Engineer: One feature stands out on this target: its only tryptophan, on a helix whose exposed face is mostly greasy but also carries an acidic residue. The binder is a nanobody. Here are the sequences, with residues numbered straight along each chain.
Target, a STAS domain-containing protein from Pseudoalteromonas: MTMPVSFQFPSELTIYEVADIHNELKQYLSSHDVVAFNLSQITEIDSAGLQLALWMLDHCVKHNKQVTDVAQSELVKTKFDMIGVCLLVLADSGGSECL
Starting nanobody: QVQLVESGGGSVQAGGSLRLSCAASGNTSDIFFYGWFRQAPGKEREGVAALLVAIGRTYYADSVKGRFTVSLDNAKNTVYLQMNSLKPEDTALYYCAALRFSSFLSGKTLADADYWGQGTQVTVSA

The predicted pose of the binder on its target:
């Protein structure tokens, strides 16, 4: 059995990286139906980076990609946790403020 | 267009369990988050649990952590809320909500989600 090739994120995923990573993601996603993502090396992420990561996940759902793994650093886990809590608690705040 | 239909509500004594279901139909591939909200008489509607569809990550209000579990069956497009160790304070009308990614990016949260069910009543007696 061949394991899927994992897409490796850099340690910084910010406004300075997102355009290049987006292009690489599009290429990776266009050529694979079974995918894995490694965000475990991310030590810096801003709102732009988090939006790109969420876009990637949404794209996979919409295009029926089989996501086998989404490895996450503690920072990324914390950001995903904050999004969910924010979405439940902040009745009058926009989703962009949760990023 | 997405429709959400809740079921599984009812009456139970404190300490009991119930499982709510939320059947989603329509363009469900657009849904990025599902959520459960509740509203007791005379109180503001409050968030209970949420789920990020892509990775199944779950989120809970502090008042229900350890007692409630949200899950998604993708094959059935059905979101569940397993409610254990129920307390009278859990008595409320429970709503399913769904939020598209595009709406999230435009500033919406699950509190003003794109789609809502009509709700299912949960009553917990002492």
């Amino acid at each position: 059995m061949t394991m899927p090739v994992s897409f490796q994120f850099p340690s910084e995923l910010t406004i300075y990286e997102v355009a290049d990573i987006h292009n690489e993601l599009k290429q990776y996603l266009s050529s694979h139906d079974v995918v894995a993502f490694n965000l475990s090396q991310i030590t810096e992420i801003d709102s732009a980076g988090l939006q790109l990561a969420l876009w990637m996940l949404d794209h996979c759902v919409k295009h029926n990609k089989q996501v086998t793994d989404v490895a996450q650093s503690e920072l990324v886990k914390t950001k995903f946790d904050m999004i969910g809590v924010c979405l439940l608690v902040l009745a009058d705040s926009g989703g962009s403020e949760c990023l | 267009q997405v429709q959400l239909v809740e079921s599984g509500g009812g009456s139970v004594q404190a300490g009991g369990s119930l499982r709510l279901s939320c059947a989603a139909s329509g363009n469900t591939s657009d849904i990025f988050f599902y959520g459960w909200f509740r509203q007791a008489p005379g109180k503001e509607r409050e968030g209970v649990a949420a789920l990020l569809v892509a990775i199944g990550r779950t989120y809970y209000a502090d008042s229900v952590k350890g007692r409630f579990t949200v899950s998604l069956d993708n094959a059935k497009n059905t979101v569940y809320l397993q409610m254990n160790s129920l307390k009278p304070e859990d008595t409320a009308l429970y709503y399913c909500a769904a939020l598209r990614f595009s709406s999230f990016l435009s500033g919406k949260t699950l509190a003003d989600a794109d789609y809502w069910g009509q709700g299912t009543q949960v009553t917990v007696s002492a």
How does the nanobody meet that helix?

Analyst: The tryptophan is target W55, with L54, L57 and D58 close by. Binder F32 in CDR1 and F101 in CDR3 both lie against L54 and D58, and F101 also touches W55. Binder F33 and F104 reach a second greasy area around target I83 and L87. In CDR2, I55 sits among target L57, V70 and F80, while R57 forms a salt bridge with target D81. Everything here is computed, complexes and binding outcomes alike; none of it has been measured.

Engineer: Start in the middle of CDR2. Does the I55R variant show enhanced predicted affinity over the template?

Analyst: No, it is predicted to be greatly diminished, so the template stays. I55 rests against target L57, V70 and F80, but the model cannot settle where R55 goes. A likely reason is that a positive charge suits this nonpolar pocket poorly.

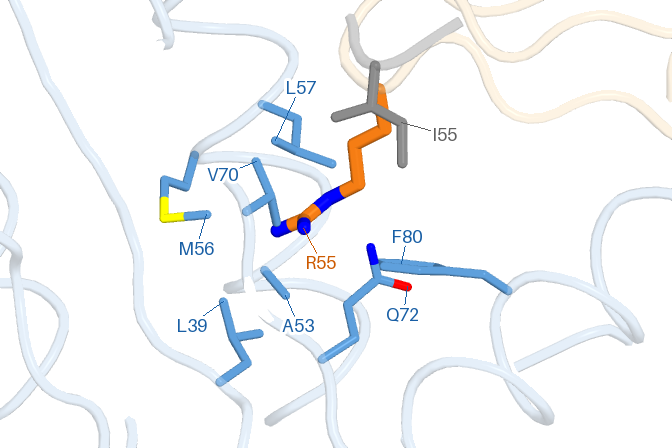
Close-up of I55R laid onto the template's pose, with the old side chain gray, the new one orange and target residues, including L57, V70 and F80, in blue. These views use one predicted model apiece and draw its polar contacts as dashes; the discussion ignores those that don't recur across predictions.

Engineer: Now CDR3. Quick sanity check on T109G: predicted gain, loss, or wash?

Analyst: A wash, so the template is unchanged. T109 leans on target L87, and G109 keeps only slight contact with L87, S93 and G95. Elsewhere, binder D30 picks up a salt bridge with target K62, while V53 lets go of V61 and I55 of V70. Perhaps these small gains and losses roughly cancel.

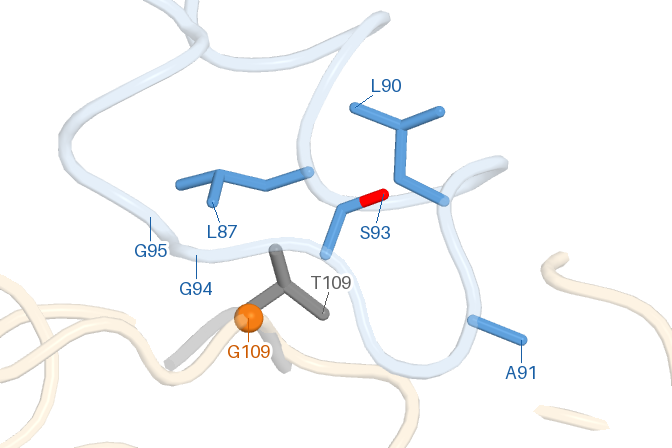
Close-up of T109G, with target residues L87, A91, G94 and G95 among those drawn.

Engineer: I'm curious whether S29N, in CDR1, is predicted to leave the target bound more firmly than the template does.

Analyst: Yes, more firmly, and N29 joins the template. The contacts don't explain it: serine and asparagine alike only graze target V61 and K62. Asparagine is larger and more polar, but nothing in this pose shows that paying off.

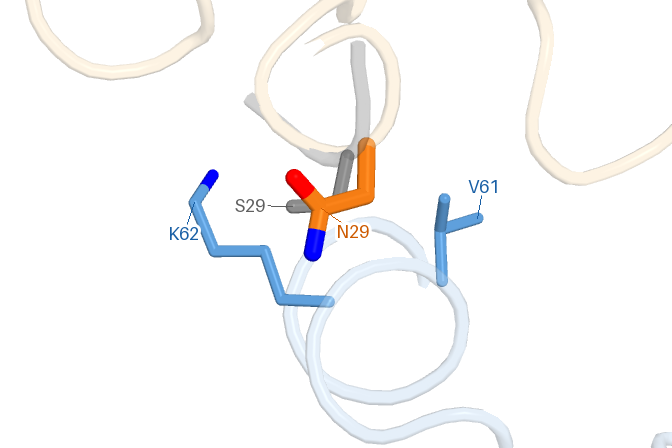
Close-up of S29N beside target residues V61 and K62.

Engineer: With N29 in place, the next round pairs a CDR2 substitution with one in CDR3. Does L52I/F101L make this binder stickier to the target, by prediction?

Analyst: Yes, stickier, and both substitutions enter the template. L101 keeps F101's contacts with target L54 and D58 but gives up W55. Position 52 goes from no steady contact to a light touch on F80. Nearby, binder F32 gains L57, A50 gains L87, and T109 hydrogen-bonds to the backbone of V89. The smaller leucine may let the surroundings settle closer, but the pair shares the credit.

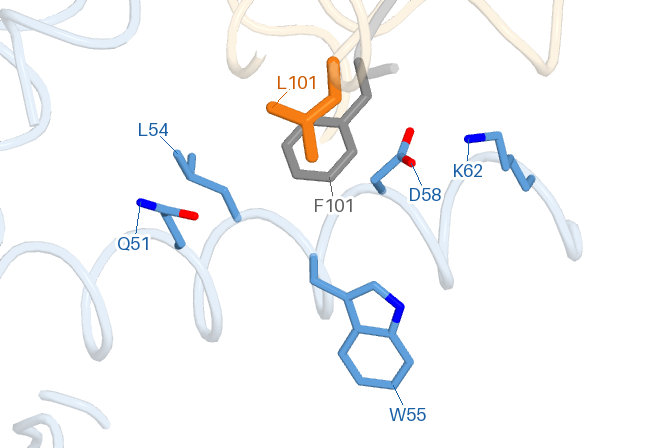
Close-up of F101L, with target residues L54, W55 and D58 among those drawn.

Engineer: From that template, what does F32W/I52R do to the predicted strength of the complex?

Analyst: It weakens it severely, so the template holds. F32 had been lying against target L54, L57 and D58, with I52 lightly touching F80. Neither replacement settles into a reliable position. Arginine's charge near nonpolar F80 is a plausible problem, but the larger tryptophan could be at fault too, and this round can't separate them.

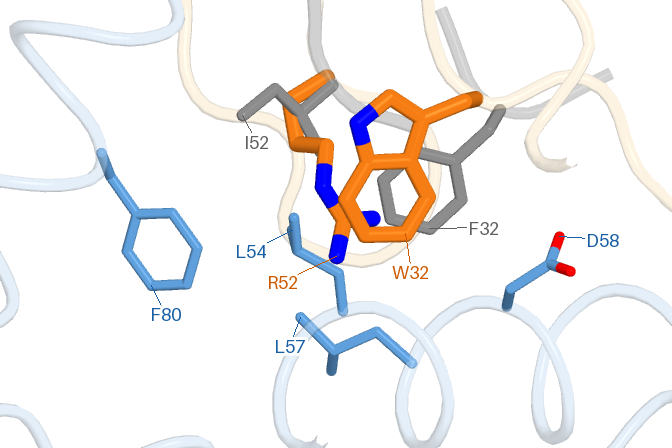
Close-up of F32W/I52R laid onto the template's pose, with target residues L54, L57, D58 and F80.

Engineer: Next, one substitution in CDR1 and one in CDR3. Is predicted binding better after F33M/G107I, or not?

Analyst: Not. It's far worse, and the template stays. F33 sits on target I83 and L87, while G107 pairs backbone to backbone with target G94 and G95. Neither new residue is placed with any confidence. Isoleucine's bulk may not fit where glycine runs beside target glycines, though the loss of F33's aromatic ring could also matter.

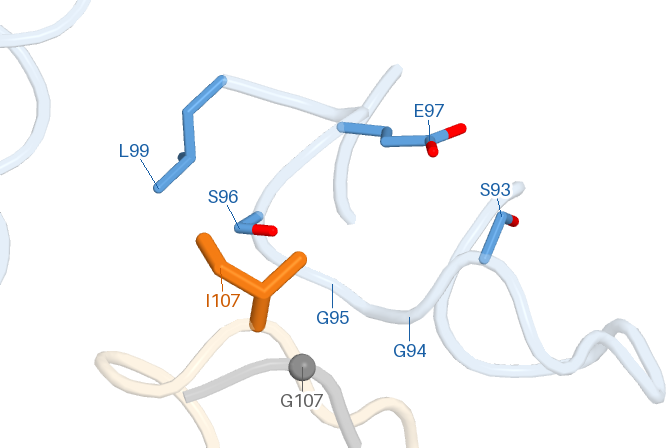
Close-up of G107I laid onto the template's pose, with target residues G94, G95 and S96 among those drawn.

Engineer: This round puts back two residues from the starting sequence. Does the N29S/L101F variant show enhanced predicted affinity over the template?

Analyst: No, strongly diminished, so N29 and L101 remain. In the current template N29 rests on target K62, and the shorter S29 only brushes it. F101 recovers W55 while keeping L54 and D58, yet the extra contact doesn't rescue the prediction. The weaker hold on K62 may contribute, but the contacts alone don't account for so large a drop.

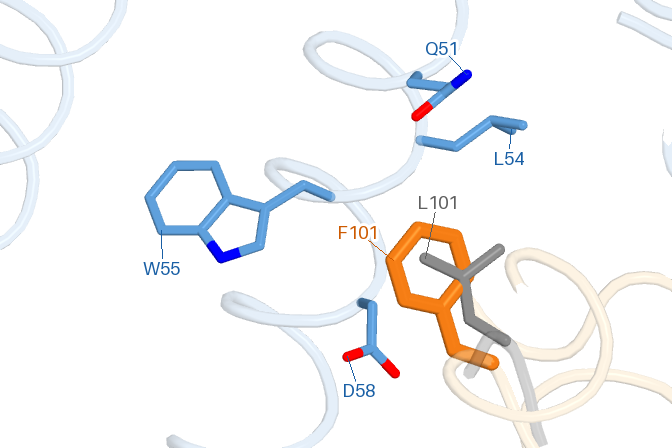
Close-up of L101F, with target residues Q51, L54, W55 and D58.

Engineer: Quick sanity check on F33P/L105M: predicted gain, loss, or wash?

Analyst: A large loss, and the template is kept. P33 still meets target L87 but loses I83, while M105 stays on Q51 just as L105 did. Around them, binder F32 loses L57 and D58 and A50 loses L87, although I52 gains L87 and F104 gains L54. Proline is smaller than phenylalanine and has no aromatic ring, which may leave this greasy area less well filled. The methionine can't be cleared, since it was not tried alone.

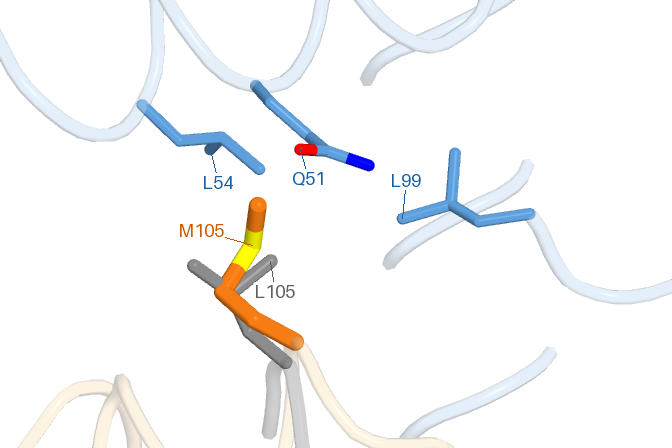
Close-up of L105M, with target residues Q51, L54 and L99.

Engineer: A lone substitution in CDR3 now. I'd like to know whether F104Y is predicted to leave the target bound more firmly than the template does.

Analyst: No, much less firmly, so F104 stays. It nestles among target I83, L87, G95 and L99, and the model finds no dependable place for Y104. The two side chains differ only by a hydroxyl, so the likely objection is a polar group in a mostly nonpolar pocket.

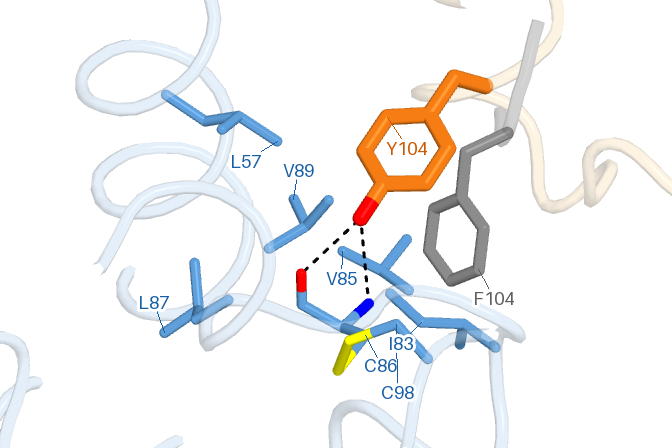
Close-up of F104Y laid among target residues including L57, I83, L87 and V89.

Engineer: Tryptophan returns at position 32, this time with a conservative swap in CDR2. Does F32W/R57K make the binder stickier, by prediction?

Analyst: No, far less sticky; the template stands. W32 keeps target L54 and D58 and gains a hydrogen bond to D58, but loses L57. K57 keeps the salt bridge with D81 but not R57's hydrogen bond to Q72. Binder D30 gains a salt bridge with K62, while F33 loses I83 and I55 loses V70. Tryptophan's extra size may disturb the greasy contacts, though part of the loss could come from the lysine.

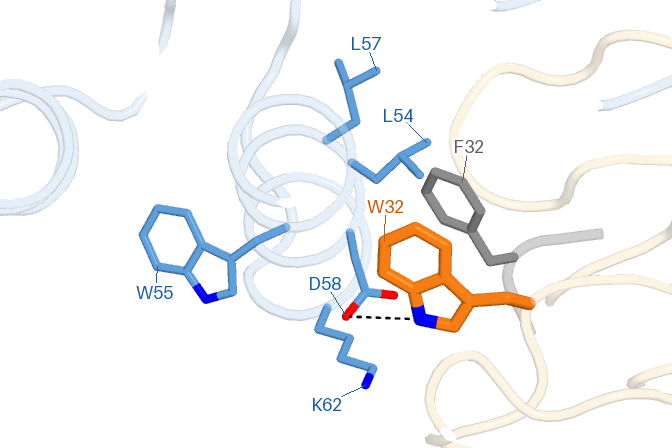
Close-up of F32W, with target residues L54, W55, L57 and D58 among those drawn.

Engineer: Back to the CDR3 glycine, on its own. What does G107R do to the predicted strength of the complex?

Analyst: It weakens it badly, so G107 is retained. The backbone pairing with target G94 and G95 disappears, and R107 finds no steady partner. The damage spreads: binder Y59 loses its contact with F80 and its hydrogen bond to that residue's backbone, and T109 loses G94. A long, charged side chain probably can't be accommodated where glycine had none.

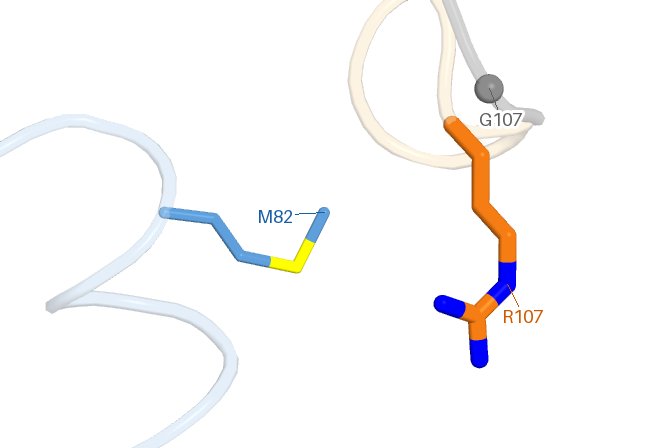
Close-up of G107R, with the old binder laid onto the new pose and target residue M82 drawn.

Engineer: Next, two substitutions that each make a side chain smaller, in CDR1 and CDR2. Is predicted binding better after F32L/A54G, or not?

Analyst: Better, yes, and both become part of the template. L32 covers the same target residues as F32: L54, L57 and D58. G54 gives up L57 for faint contact with V67 and V70. Binder I55 gains a hydrogen bond from its own backbone to Q72 but loses V70, and F33 loses I83. R57 loses Q72 and now lies against K77, an awkward pairing of like charges. Leucine may suit this patch because it is nonpolar and less bulky, but the gain belongs to the pair.

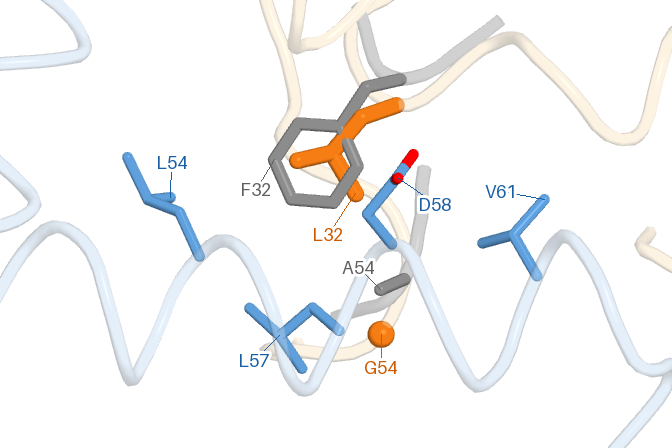
Close-up of F32L/A54G, with target residues L54, L57, D58 and V61.

Engineer: On the updated template, does the L105G variant show enhanced predicted affinity?

Analyst: No, greatly diminished, and L105 stays. Its contact is with target Q51, and G105 has no dependable position. Glycine has no side chain to replace that contact, which is the simplest explanation.

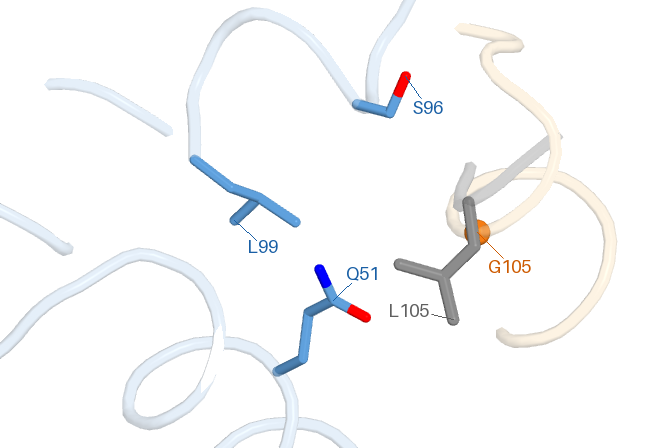
Close-up of L105G laid onto the template's pose, with target residues Q51, S96 and L99.

Engineer: Quick sanity check on I52E in CDR2: predicted gain, loss, or wash?

Analyst: A heavy loss, so I52 remains. It only skims target L57, F80, I83 and L87, but all of them are nonpolar. The model can't place E52 reliably, and a negative charge facing such a surface is the probable trouble.

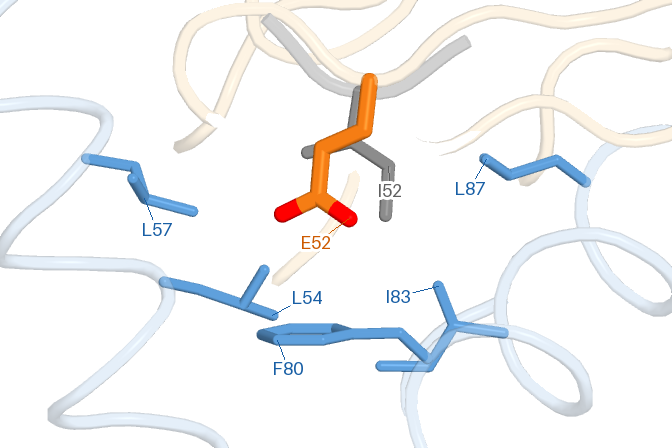
Close-up of I52E laid onto the template's pose, with target residues L54, L57, F80, I83 and L87.

Engineer: I'm also wondering about the start of CDR2: is A50P predicted to hold the target more firmly than the template does?

Analyst: No, far less firmly, and the alanine stays. A50 is a small side chain resting against target L87 and L88, while P50 has no trustworthy placement. Proline is bulkier and more rigid than alanine, so it may not be tolerated in this tight spot.

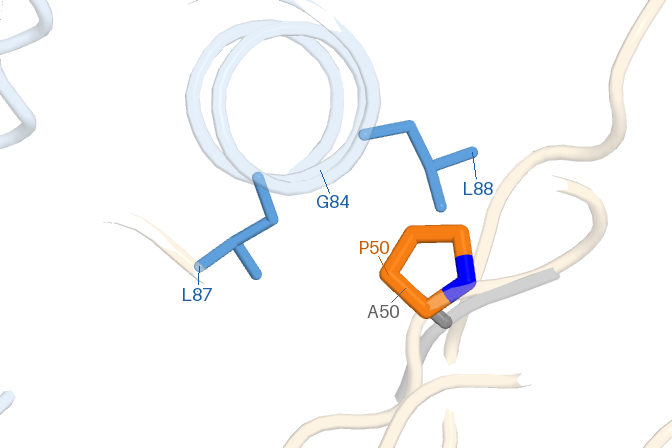
Close-up of A50P laid onto the template's pose, with target residues G84, L87 and L88.

Engineer: Two CDR1 positions change together here. Does D30R/L32T make this binder stickier to the target, by prediction?

Analyst: No, much less sticky; the template is unchanged. D30 forms a salt bridge with target K62, and L32 covers L54, L57 and D58. Neither replacement is placed reliably. Arginine would put a positive charge near a positive lysine, and threonine is smaller and more polar than leucine. Either could hurt, and their effects can't be divided.

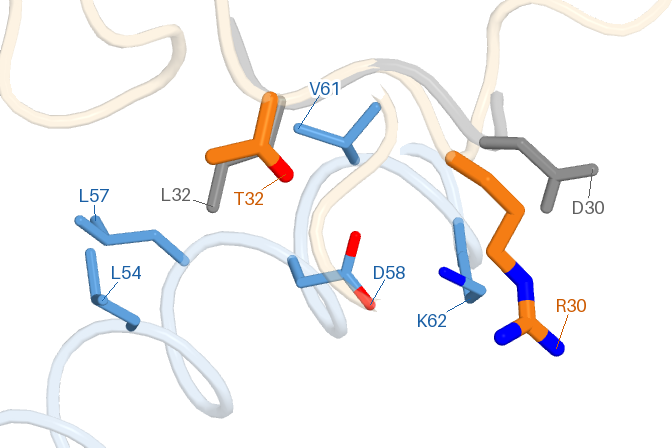
Close-up of D30R/L32T laid onto the template's pose, with target residues L54, L57, D58, V61 and K62.

Engineer: What does V53T/L110W, split between CDR2 and CDR3, do to the predicted strength of the complex?

Analyst: It weakens it dramatically, so neither is adopted. V53 touches target V61, while L110 lies on L87 and pairs with it backbone to backbone. Both new residues lack a settled position. Tryptophan's much greater size is a reasonable suspect, but threonine's added polarity remains a possible contributor.

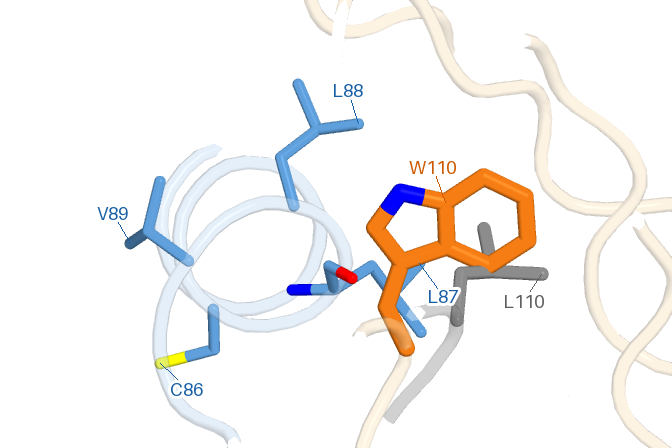
Close-up of L110W laid onto the template's pose, with target residues C86, L87, L88 and V89.

Engineer: And is predicted binding better after N29R/T109Y, or not?

Analyst: Not. It's far worse, and the template stands. R29 still lies against target K62, now with like charges together. Y109 trades L87 and A91 for C86 and L90, the whole pose shifts, and binder Y59 loses its contacts with F80 and D81. Tyrosine's bulk may force that shift, but the pair leaves the cause open.

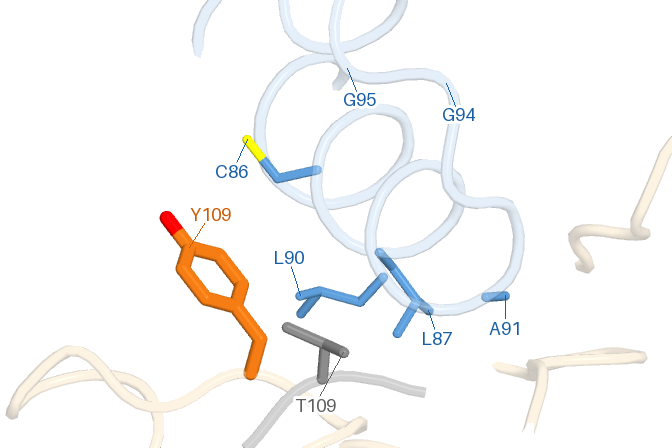
Close-up of T109Y, with target residues C86, L87, L90 and A91 among those drawn.

Engineer: Which design comes out on top overall?

Analyst: The template that gained F32L/A54G. It also carries S29N and L52I/F101L, and is predicted to bind far better than the starting nanobody.
Best design: QVQLVESGGGSVQAGGSLRLSCAASGNTNDILFYGWFRQAPGKEREGVAALIVGIGRTYYADSVKGRFTVSLDNAKNTVYLQMNSLKPEDTALYYCAALRLSSFLSGKTLADADYWGQGTQVTVSA

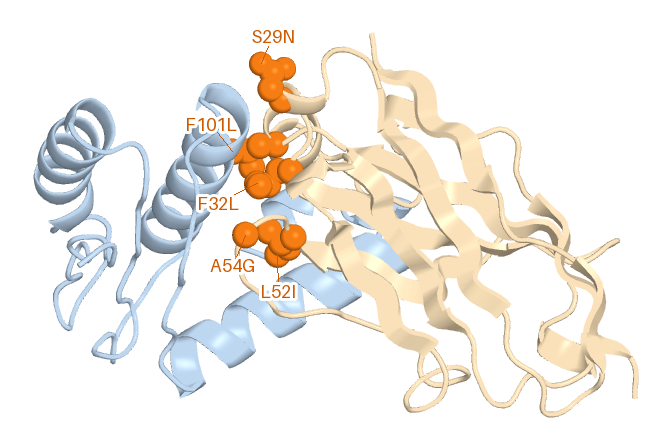
The whole final complex, with the target pale blue, the binder pale orange and the side chains that differ from the start shown as orange spheres.

Engineer: So what does this target want from a binder?

Analyst: The predictions favor nonpolar side chains of the right size over the helix around target L54, L57 and D58. Leucine at binder positions 32 and 101 serves there, though each arrived with a partner. Reaching W55 isn't essential: the best design does without it. Tryptophan at 32 appears only in losing pairs, so it is suspect rather than excluded.

Around target I83, L87 and L99, keep F104; even an added hydroxyl is predicted to be costly. F33 also looks worth keeping, although its replacements were never tested alone. Position 50 wants a small residue and disfavors proline. L110 is best left alone, with its own evidence still tied to V53T.

In CDR2, keep I55 and I52 nonpolar. Arginine at 55 and glutamate at 52 each fail alone. R57 supplies the salt bridge to target D81, and lysine can keep that bridge, but its effect on binding is unresolved.

At the edges, N29 is favored over serine when introduced alone, and D30 offers a negative charge to target K62. Positive charge at either position is a risk, though it was tried only in pairs. L105 should keep a side chain that can cover Q51, and G107 should stay glycine, since arginine there fails by itself. Position 109 is more forgiving: glycine made little difference in the starting design, while tyrosine's poor showing came alongside N29R.

The broad lesson is to match the greasy surface without overfilling it, and to put charge where the target offers an opposite one.